Replacing residues in a nanobody against a winged helix-turn-helix regulator

The target was a winged helix-turn-helix transcriptional regulator from Micrococcales.

Target sequence: MLVLLALGERSRRWGELRREVEGISEKMLASTLRTLADDGLVLREAQPTIPPRVDYRLTELGHEVSARLVPLMDLVMDVTEDTSPLASRRP

Starting nanobody, numbered sequentially along the chain: QVQLQESGGGLVQAGGSLRLSCAASGQTSILEEMGWFRQAPGKEREFVALIILSSGITYYADSVQGRFTISRDNAETTVYLQMNSLKPEDTAVYYCAATVVPGAMQEDDVDYWGQGTQVTVSS

This is the structural model for those sequences.
Amino acid sequence: MLVLLALGERSRRWGELRREVEGISEKMLASTLRTLADDGLVLREAQPTIPPRVDYRLTELGHEVSARLVPLMDLVMDVTEDTSPLASRRP
Amino acid sequence: QVQLQESGGGLVQAGGSLRLSCAASGQTSILEEMGWFRQAPGKEREFVALIILSSGITYYADSVQGRFTISRDNAETTVYLQMNSLKPEDTAVYYCAATVVPGAMQEDDVDYWGQGTQVTVSS
């Protein structure tokens, strides 16, 4: 997931993260961040500024999951590409 | 996929009042915050006010605190900026702004902008 990769380097503000994670809508990015925060993988840090500002970073668990999940996702992508020769055969 | 349309701008004398409106259309259910920025001639665009749509919590720039009130329509995705005790320094183009995450209204966090409405306060 590109969100985990983008946050693995450093914390990012919402606007930065939206620009870094291409190919997904802001609605989907916001939903993804909410899910990751609910699962304890991402920390949403609200700053007491005016106007308000929020930063996102990986939790310790988020780093652990990222380190294991990215190779697993790569494997799944490879397997799904090749596992249905009749159903997903390219013309 | 969200459009913002401002209205209510105009010319007003110092000490007067004006009410701006911003109507959101399109896929408005994704919006978490709406607010206002303004840009005076020769200056950078600056934050004015915002409201968190789910909670009704509001934030104001120091320069407008106590004079401006942001509010929303309960039934629609429309926000209002009531501007009282207007000063010549409030002269600017006022832009409606919206974001899809709560707590993020720095200028480059804004996901959707309106086209702006002119407010001119004469002395």

All structures and binding outcomes here were computed predictions, and none was measured in an assay.

The first mutant had histidine in place of Met105, a residue in the binder's CDR3 loop that hydrogen-bonded backbone to backbone with target Pro52. The call was that predicted binding went down. No reliable complex emerged, and a backbone contact alone did not explain why the side chain mattered. The starting design remained the baseline.

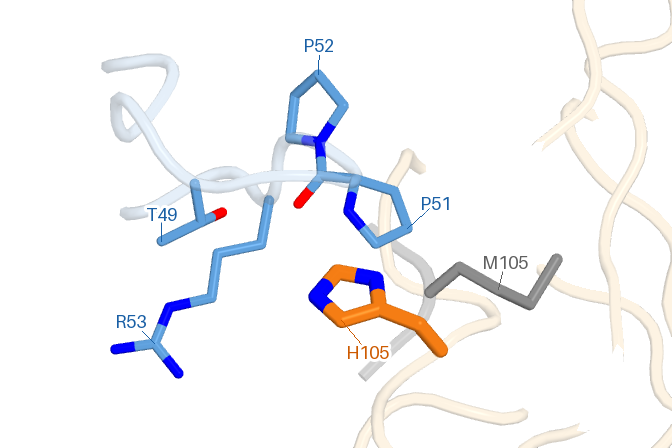
Histidine (orange) in place of binder Met105 (gray), with target Thr49, Pro51, Pro52 and Arg53 in blue. Here and below, any dashes link polar atoms that lie close in one sampled model; the discussion ignores those that don't recur across predictions.

The second mutant put leucine in place of Val100, proline in place of Ala104 and glycine in place of Asp109. All three CDR3 residues had rested against target Trp14; Val100 also met target Glu26, and Asp109 formed a salt bridge with target Arg13. Modelled with the target, this variant seemed a far weaker binder. Its placement was uncertain, and no single replacement could be blamed.

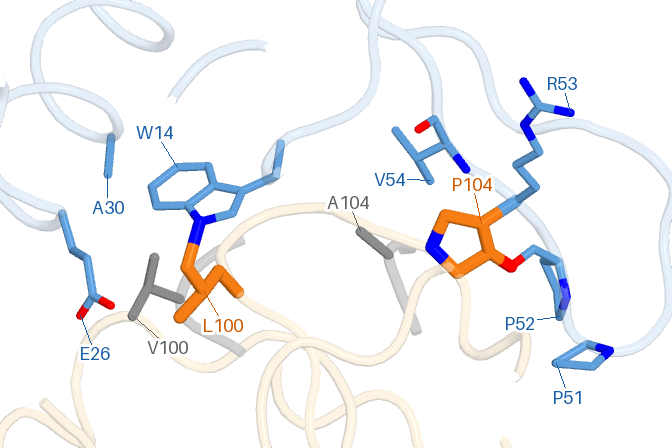
Leucine in place of binder Val100 and proline in place of Ala104, near target Trp14, Glu26 and Pro52.

Next came glycine in place of Ile30, a CDR1 residue that lay against target Lys27. Compared with the baseline, it produced about equivalent predicted binding and was not kept. Glycine made no lasting contact, and binder Asp108 lost its salt bridge to target Arg19, suggesting that neither interaction was essential.

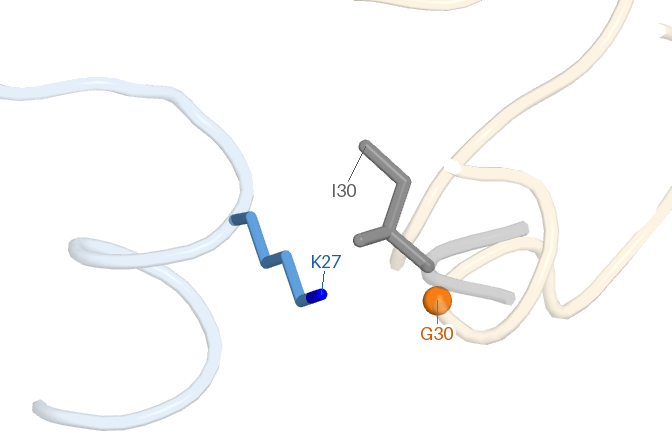
Glycine in place of binder Ile30, beside target Lys27.

Tyrosine in place of Ala104 enlarged a CDR3 side chain that touched target Trp14. Here the prediction was for sharply reduced binding. No dependable pose was found, but a space suited to a methyl group may have been too small for an aromatic ring.

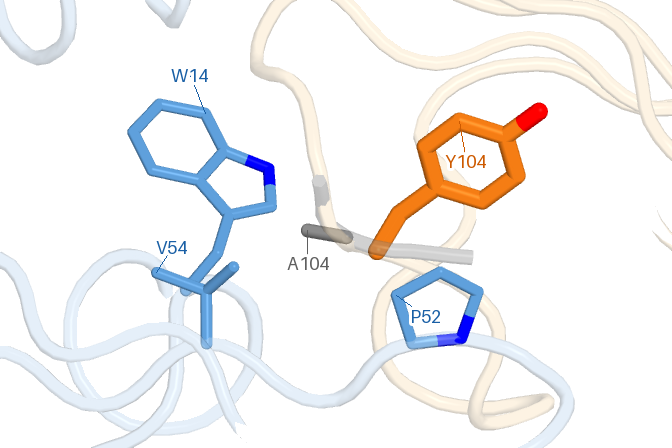
Tyrosine in place of binder Ala104, with target Trp14, Pro52 and Val54.

Asparagine in place of Met105 was paired with glutamate in place of Asp109. Met105 had bonded to the backbone of target Pro52, while Asp109 engaged target Arg13, Trp14, Gly15 and Arg18. The modelled variant appeared a much weaker binder, with no settled position. Glutamate kept the charge but added length, which might have spoiled the fit, although the asparagine could also have been responsible.

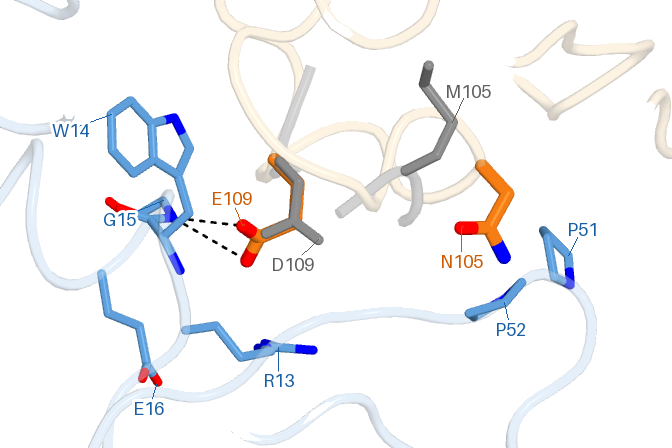
Glutamate in place of binder Asp109 and asparagine in place of Met105, with target Arg13, Gly15 and Pro52.

Another mutant carried aspartate in place of Ile30, isoleucine in place of Met105 and tyrosine in place of Asp109, whose target partners had included Lys27, Pro52 and Arg13, respectively. Against the baseline, these produced far looser predicted binding. The complex was too uncertain to interpret, though losing the negative charge beside target Arg13 was a plausible contributor.

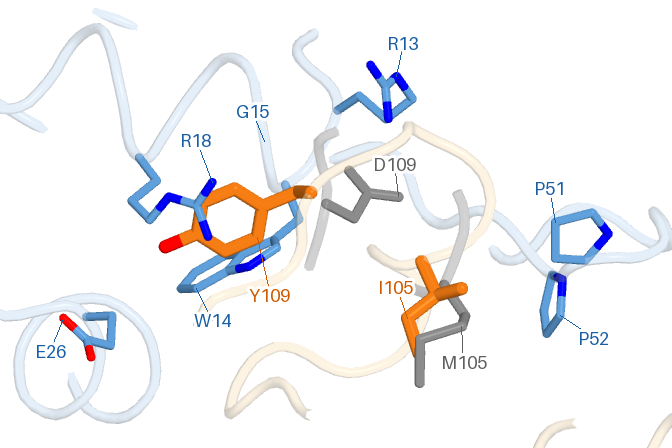
Tyrosine in place of binder Asp109 and isoleucine in place of Met105, overlaid on the baseline pose near target Arg13, Trp14 and Pro52.

Glutamine in place of Ile30 brought a polar side chain to the contact with target Lys27. Predicted binding was essentially flat, and the baseline stood. Glutamine only grazed the lysine, and binder Tyr112 stopped packing against target Glu26. As with glycine, the isoleucine seemed dispensable.

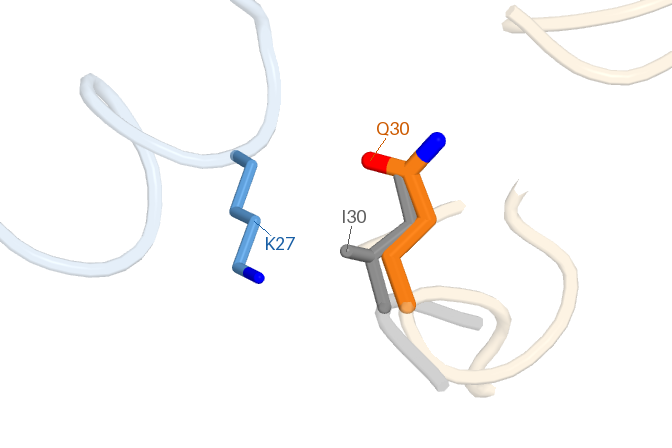
Glutamine in place of binder Ile30, beside target Lys27.

Valine in place of Gly103 came with alanine in place of Asp109. The glycine had paired with the backbone of target strand residues Arg53 and Val54, and the aspartate with the charge of target Arg13. In the model, this variant looked a far weaker binder and lacked a convincing pose. Alanine could not form the salt bridge, and branched valine may have hindered the close approach of the backbones.

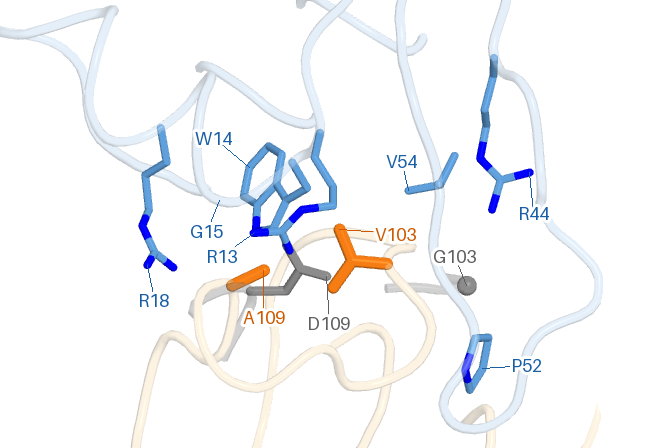
Alanine in place of binder Asp109 and valine in place of Gly103, overlaid on the baseline pose near target Arg13, Trp14 and Val54.

Asparagine in place of Met105, the backbone partner of target Pro52, was then tested alone. Relative to the baseline, it gave looser predicted binding, with no trustworthy structure. Since histidine had also hurt, the position possibly preferred a flexible, nonpolar side chain. The larger drop in the earlier pairing suggested that glutamate at binder position 109 had carried its own cost.

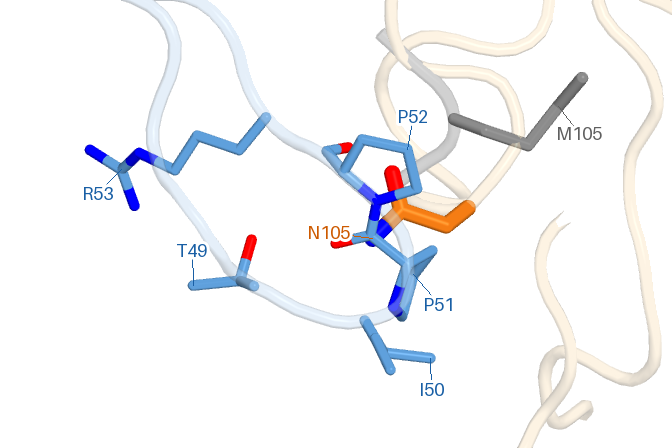
Asparagine in place of binder Met105, overlaid on the baseline pose near target Ile50, Pro51 and Pro52.

The tenth mutant had tryptophan in place of both Ile30 and Asp108, and glutamine in place of Asp109. Ile30 had touched target Lys27, both aspartates had formed salt bridges with target Arg13, and Asp108 also reached target Arg19. The computed call was that binding fell steeply. No clear pose resulted; removing both acids from an arginine-rich patch was one likely cause.

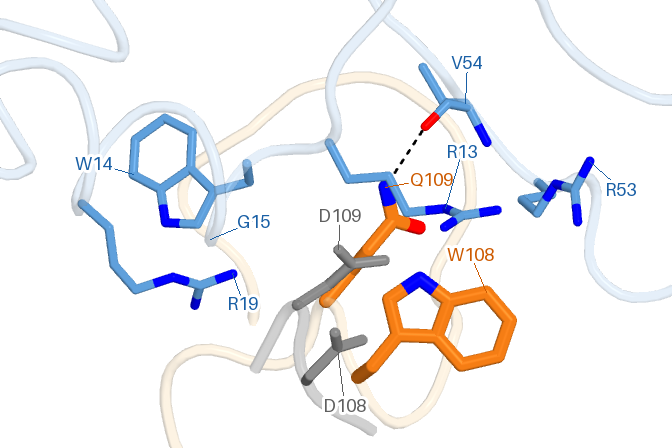
Tryptophan in place of binder Asp108 and glutamine in place of Asp109, with target Arg13, Trp14 and Arg19.

Serine in place of Tyr59 removed a CDR2 ring that leaned on target Pro52. Modelled in complex, this variant was seemingly a stronger binder, and it became the baseline. Serine merely brushed target Ile50, but binder Met105 now packed against target Pro52, and binder Gln106 gained a backbone hydrogen bond to that proline. The smaller residue may have let CDR3 settle against the target loop.

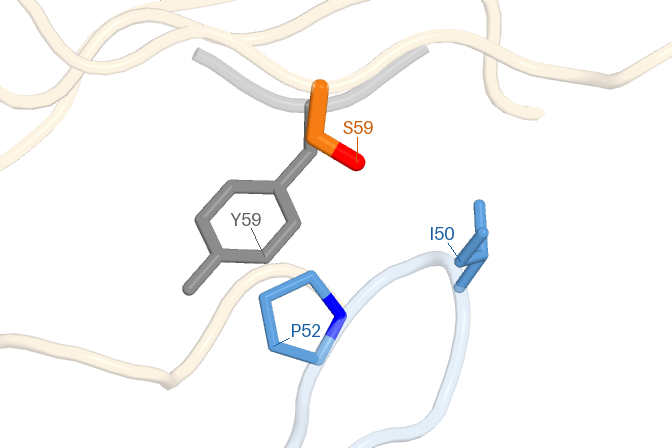
Serine in place of binder Tyr59, with target Ile50 and Pro52.

Onto this baseline went glutamine in place of Ile30, tryptophan in place of Pro102 and lysine in place of Tyr112. Ile30 had touched target Lys27, the Pro102 backbone had bonded to target Arg44, and Tyr112 had packed and hydrogen-bonded with target Glu26. Together they produced roughly equivalent predicted binding and were set aside. Tryptophan lay against target Ala46 and Val54, but glutamine made scant contact, lysine held none, and backbone bonds to target Pro52 and Arg53 were lost. Gains and losses may have cancelled.

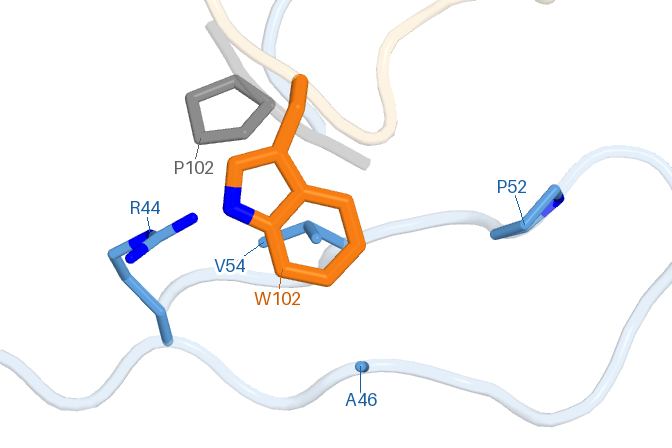
Tryptophan in place of binder Pro102, with target Arg44, Ala46 and Val54.

Lysine in place of Val100 and methionine in place of Asp109 altered the residues packing on target Trp14 and Glu26 and bridging to target Arg13, respectively. Predicted binding was far down, and the binder could not be placed reliably. Either a charge beside the target's tryptophan or the missing carboxylate could have accounted for it.

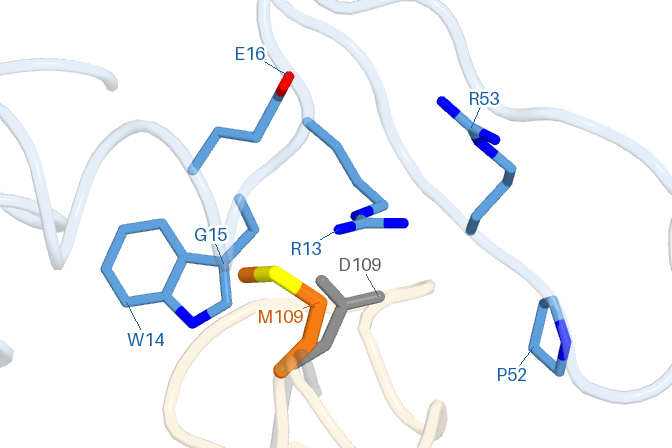
Methionine in place of binder Asp109, overlaid on the baseline pose near target Arg13, Trp14 and Gly15.

Tyrosine in place of Asp109 was next tried by itself. Besides pairing with target Arg13, the aspartate had hydrogen-bonded to target Trp14 and the backbone of Gly15. The modelled variant seemed a much weaker binder, without a credible pose. This isolated the position's importance: a short carboxylate probably suited the start of the target helix, where backbone NH groups lay beside a positive charge.

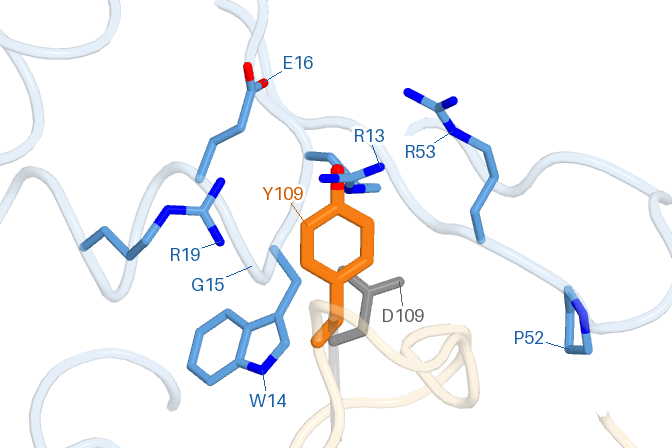
Tyrosine in place of binder Asp109, overlaid on the baseline pose near target Arg13, Trp14 and Gly15.

The following mutant put tyrosine in place of both Ile30 and Gln106. Ile30 had contacted target Lys27, while Gln106, in CDR3, had bonded to the target backbone at Pro51 and Pro52 and rested on Arg53. Compared with the baseline, the pair produced tighter predicted binding and was carried forward. Binder Tyr30 still met the lysine. Binder Tyr106 kept the bond to target Pro51, added one to Thr49 and packed against Pro51 and Arg53, although contacts elsewhere with target Arg44, Ile50 and Pro52 lapsed. A ring with a hydroxyl plausibly suited this loop, but neither tyrosine was tested alone.

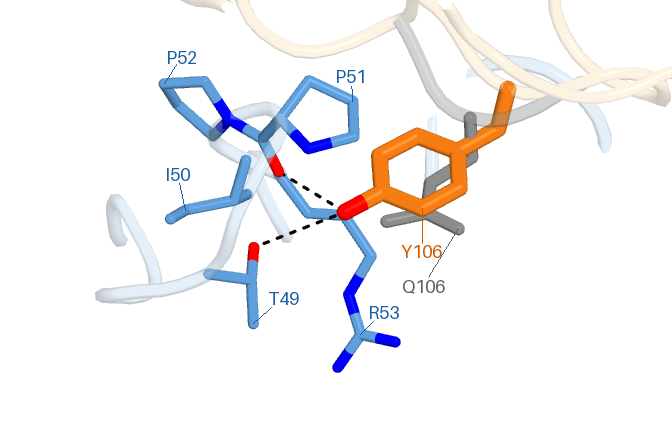
Tyrosine in place of binder Gln106, with target Thr49, Pro51 and Arg53.

Then came aspartate in place of Ser59, tyrosine in place of Gly103 and alanine in place of Asp109. The serine had skimmed target Ile50 through Pro52, the glycine had paired with target Val54, and the aspartate had held target Arg13 and Gly15. The call was a large fall in predicted binding. No firm pose emerged, and the loss of Asp109 again offered a likely, if unseparated, cause.

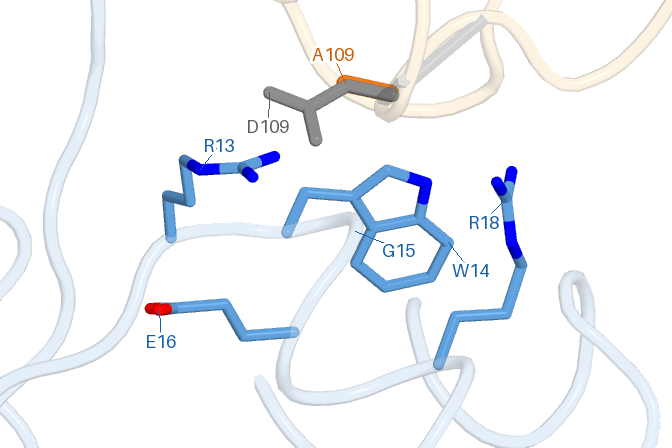
Alanine in place of binder Asp109, overlaid on the baseline pose near target Arg13, Gly15 and Arg18.

Threonine in place of Ser59 was combined with isoleucine in place of Pro102 and tryptophan in place of Asp108. Ser59 had only skimmed the target's proline loop, and Pro102 target Arg44, Val54 and Tyr56; Asp108 by now used just its backbone to bond with target Arg18 and Arg19. Modelled with the target, the variant appeared a stronger binder and became the baseline. Threonine packed against target Pro51 and Pro52, isoleucine made little contact, and tryptophan kept the backbone bonds. Binder Tyr30 gained a hydrogen bond to target Lys27, and binder Leu50 reached target Pro51. Threonine may have supplied packing without tyrosine's bulk, though the credit could not be divided.

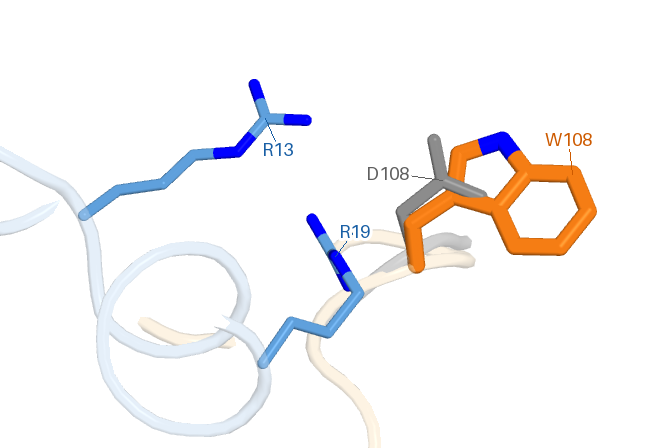
Tryptophan in place of binder Asp108, with target Arg13 and Arg19.

Tyrosine in place of Glu32 accompanied glutamine in place of Trp108. Glu32, in CDR1, had formed a salt bridge with target Arg34, and the Trp108 backbone had bonded to target Arg18 and Arg19. Against the baseline, these replacements gave much looser predicted binding. Tyrosine scarcely reached target Arg34, glutamine retained only the bond to target Arg19, and binder Asp109 and Asp111 lost contacts with target Trp14 and Glu26, respectively. Both the missing salt bridge and a disturbed CDR3 may have contributed.

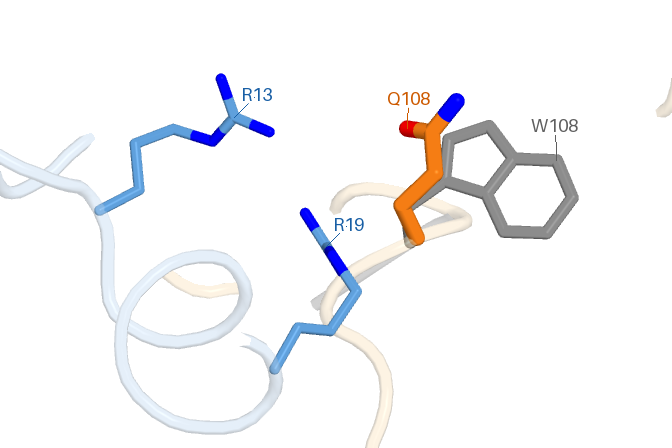
Glutamine in place of binder Trp108, with target Arg13 and Arg19.

Aspartate in place of Tyr30 and valine in place of Leu50 changed a residue that packed and hydrogen-bonded with target Lys27 and a CDR2 residue resting on target Pro51. Predicted binding was sharply down, with no well-defined complex. Both side chains became shorter, so lost packing may have outweighed any attraction between the aspartate and the target lysine.

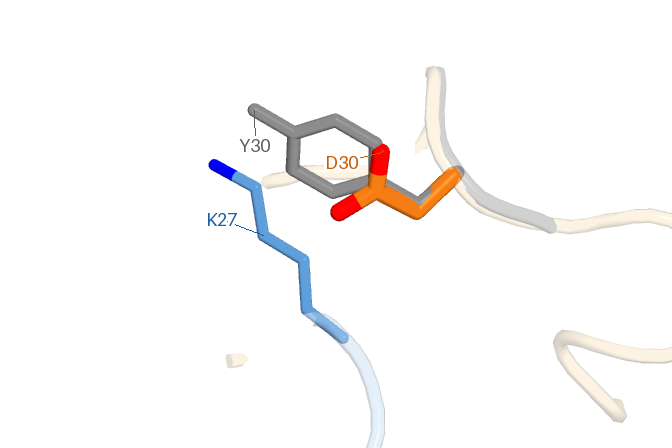
Aspartate in place of binder Tyr30, overlaid on the baseline pose beside target Lys27.

The best design therefore carried tyrosine in place of Ile30 and Gln106, threonine in place of Tyr59, isoleucine in place of Pro102 and tryptophan in place of Asp108. It was predicted to bind far better than the starting nanobody, with moderate confidence in the modelled interface.

Final sequence: QVQLQESGGGLVQAGGSLRLSCAASGQTSYLEEMGWFRQAPGKEREFVALIILSSGITTYADSVQGRFTISRDNAETTVYLQMNSLKPEDTAVYYCAATVVIGAMYEWDVDYWGQGTQVTVSS

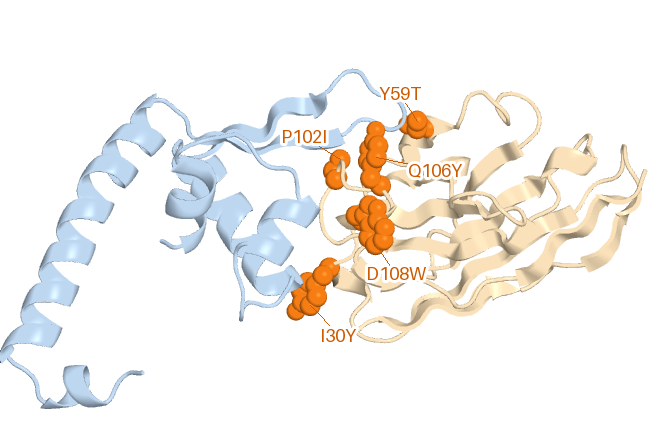
The final complex, with the target pale blue, the binder pale orange and side chains that differ from the start as orange spheres.

The predictions favored an interface carried mainly by the binder's CDR3. Its clearest requirement was the short, acidic Asp109 beside target Arg13 and Gly15, since every mutant lacking it fared far worse. Compact, nonpolar Val100, Val101 and Ala104 in the binder surrounded target Trp14, binder Asp111 engaged that ring and target Arg18, and binder Gly103 paired with the target strand at Val54. Along the target's proline loop, the preferred design offered a small side chain at binder position 59, nonpolar Phe47 and Leu50, and a hydrogen-bonding ring at 106. In CDR1, it set Tyr30 against target Lys27 and acidic Glu32 against target Arg34. Binder positions 102 and 108 accepted larger hydrophobic residues.

The predictions argued most directly against replacing binder Asp109, putting a bulky ring at 104, or using polar histidine or asparagine at 105. They also discouraged enlarging binder Val100 or Gly103, removing the charge of Glu32, and shortening Tyr30 and Leu50, though that evidence came only from combined replacements.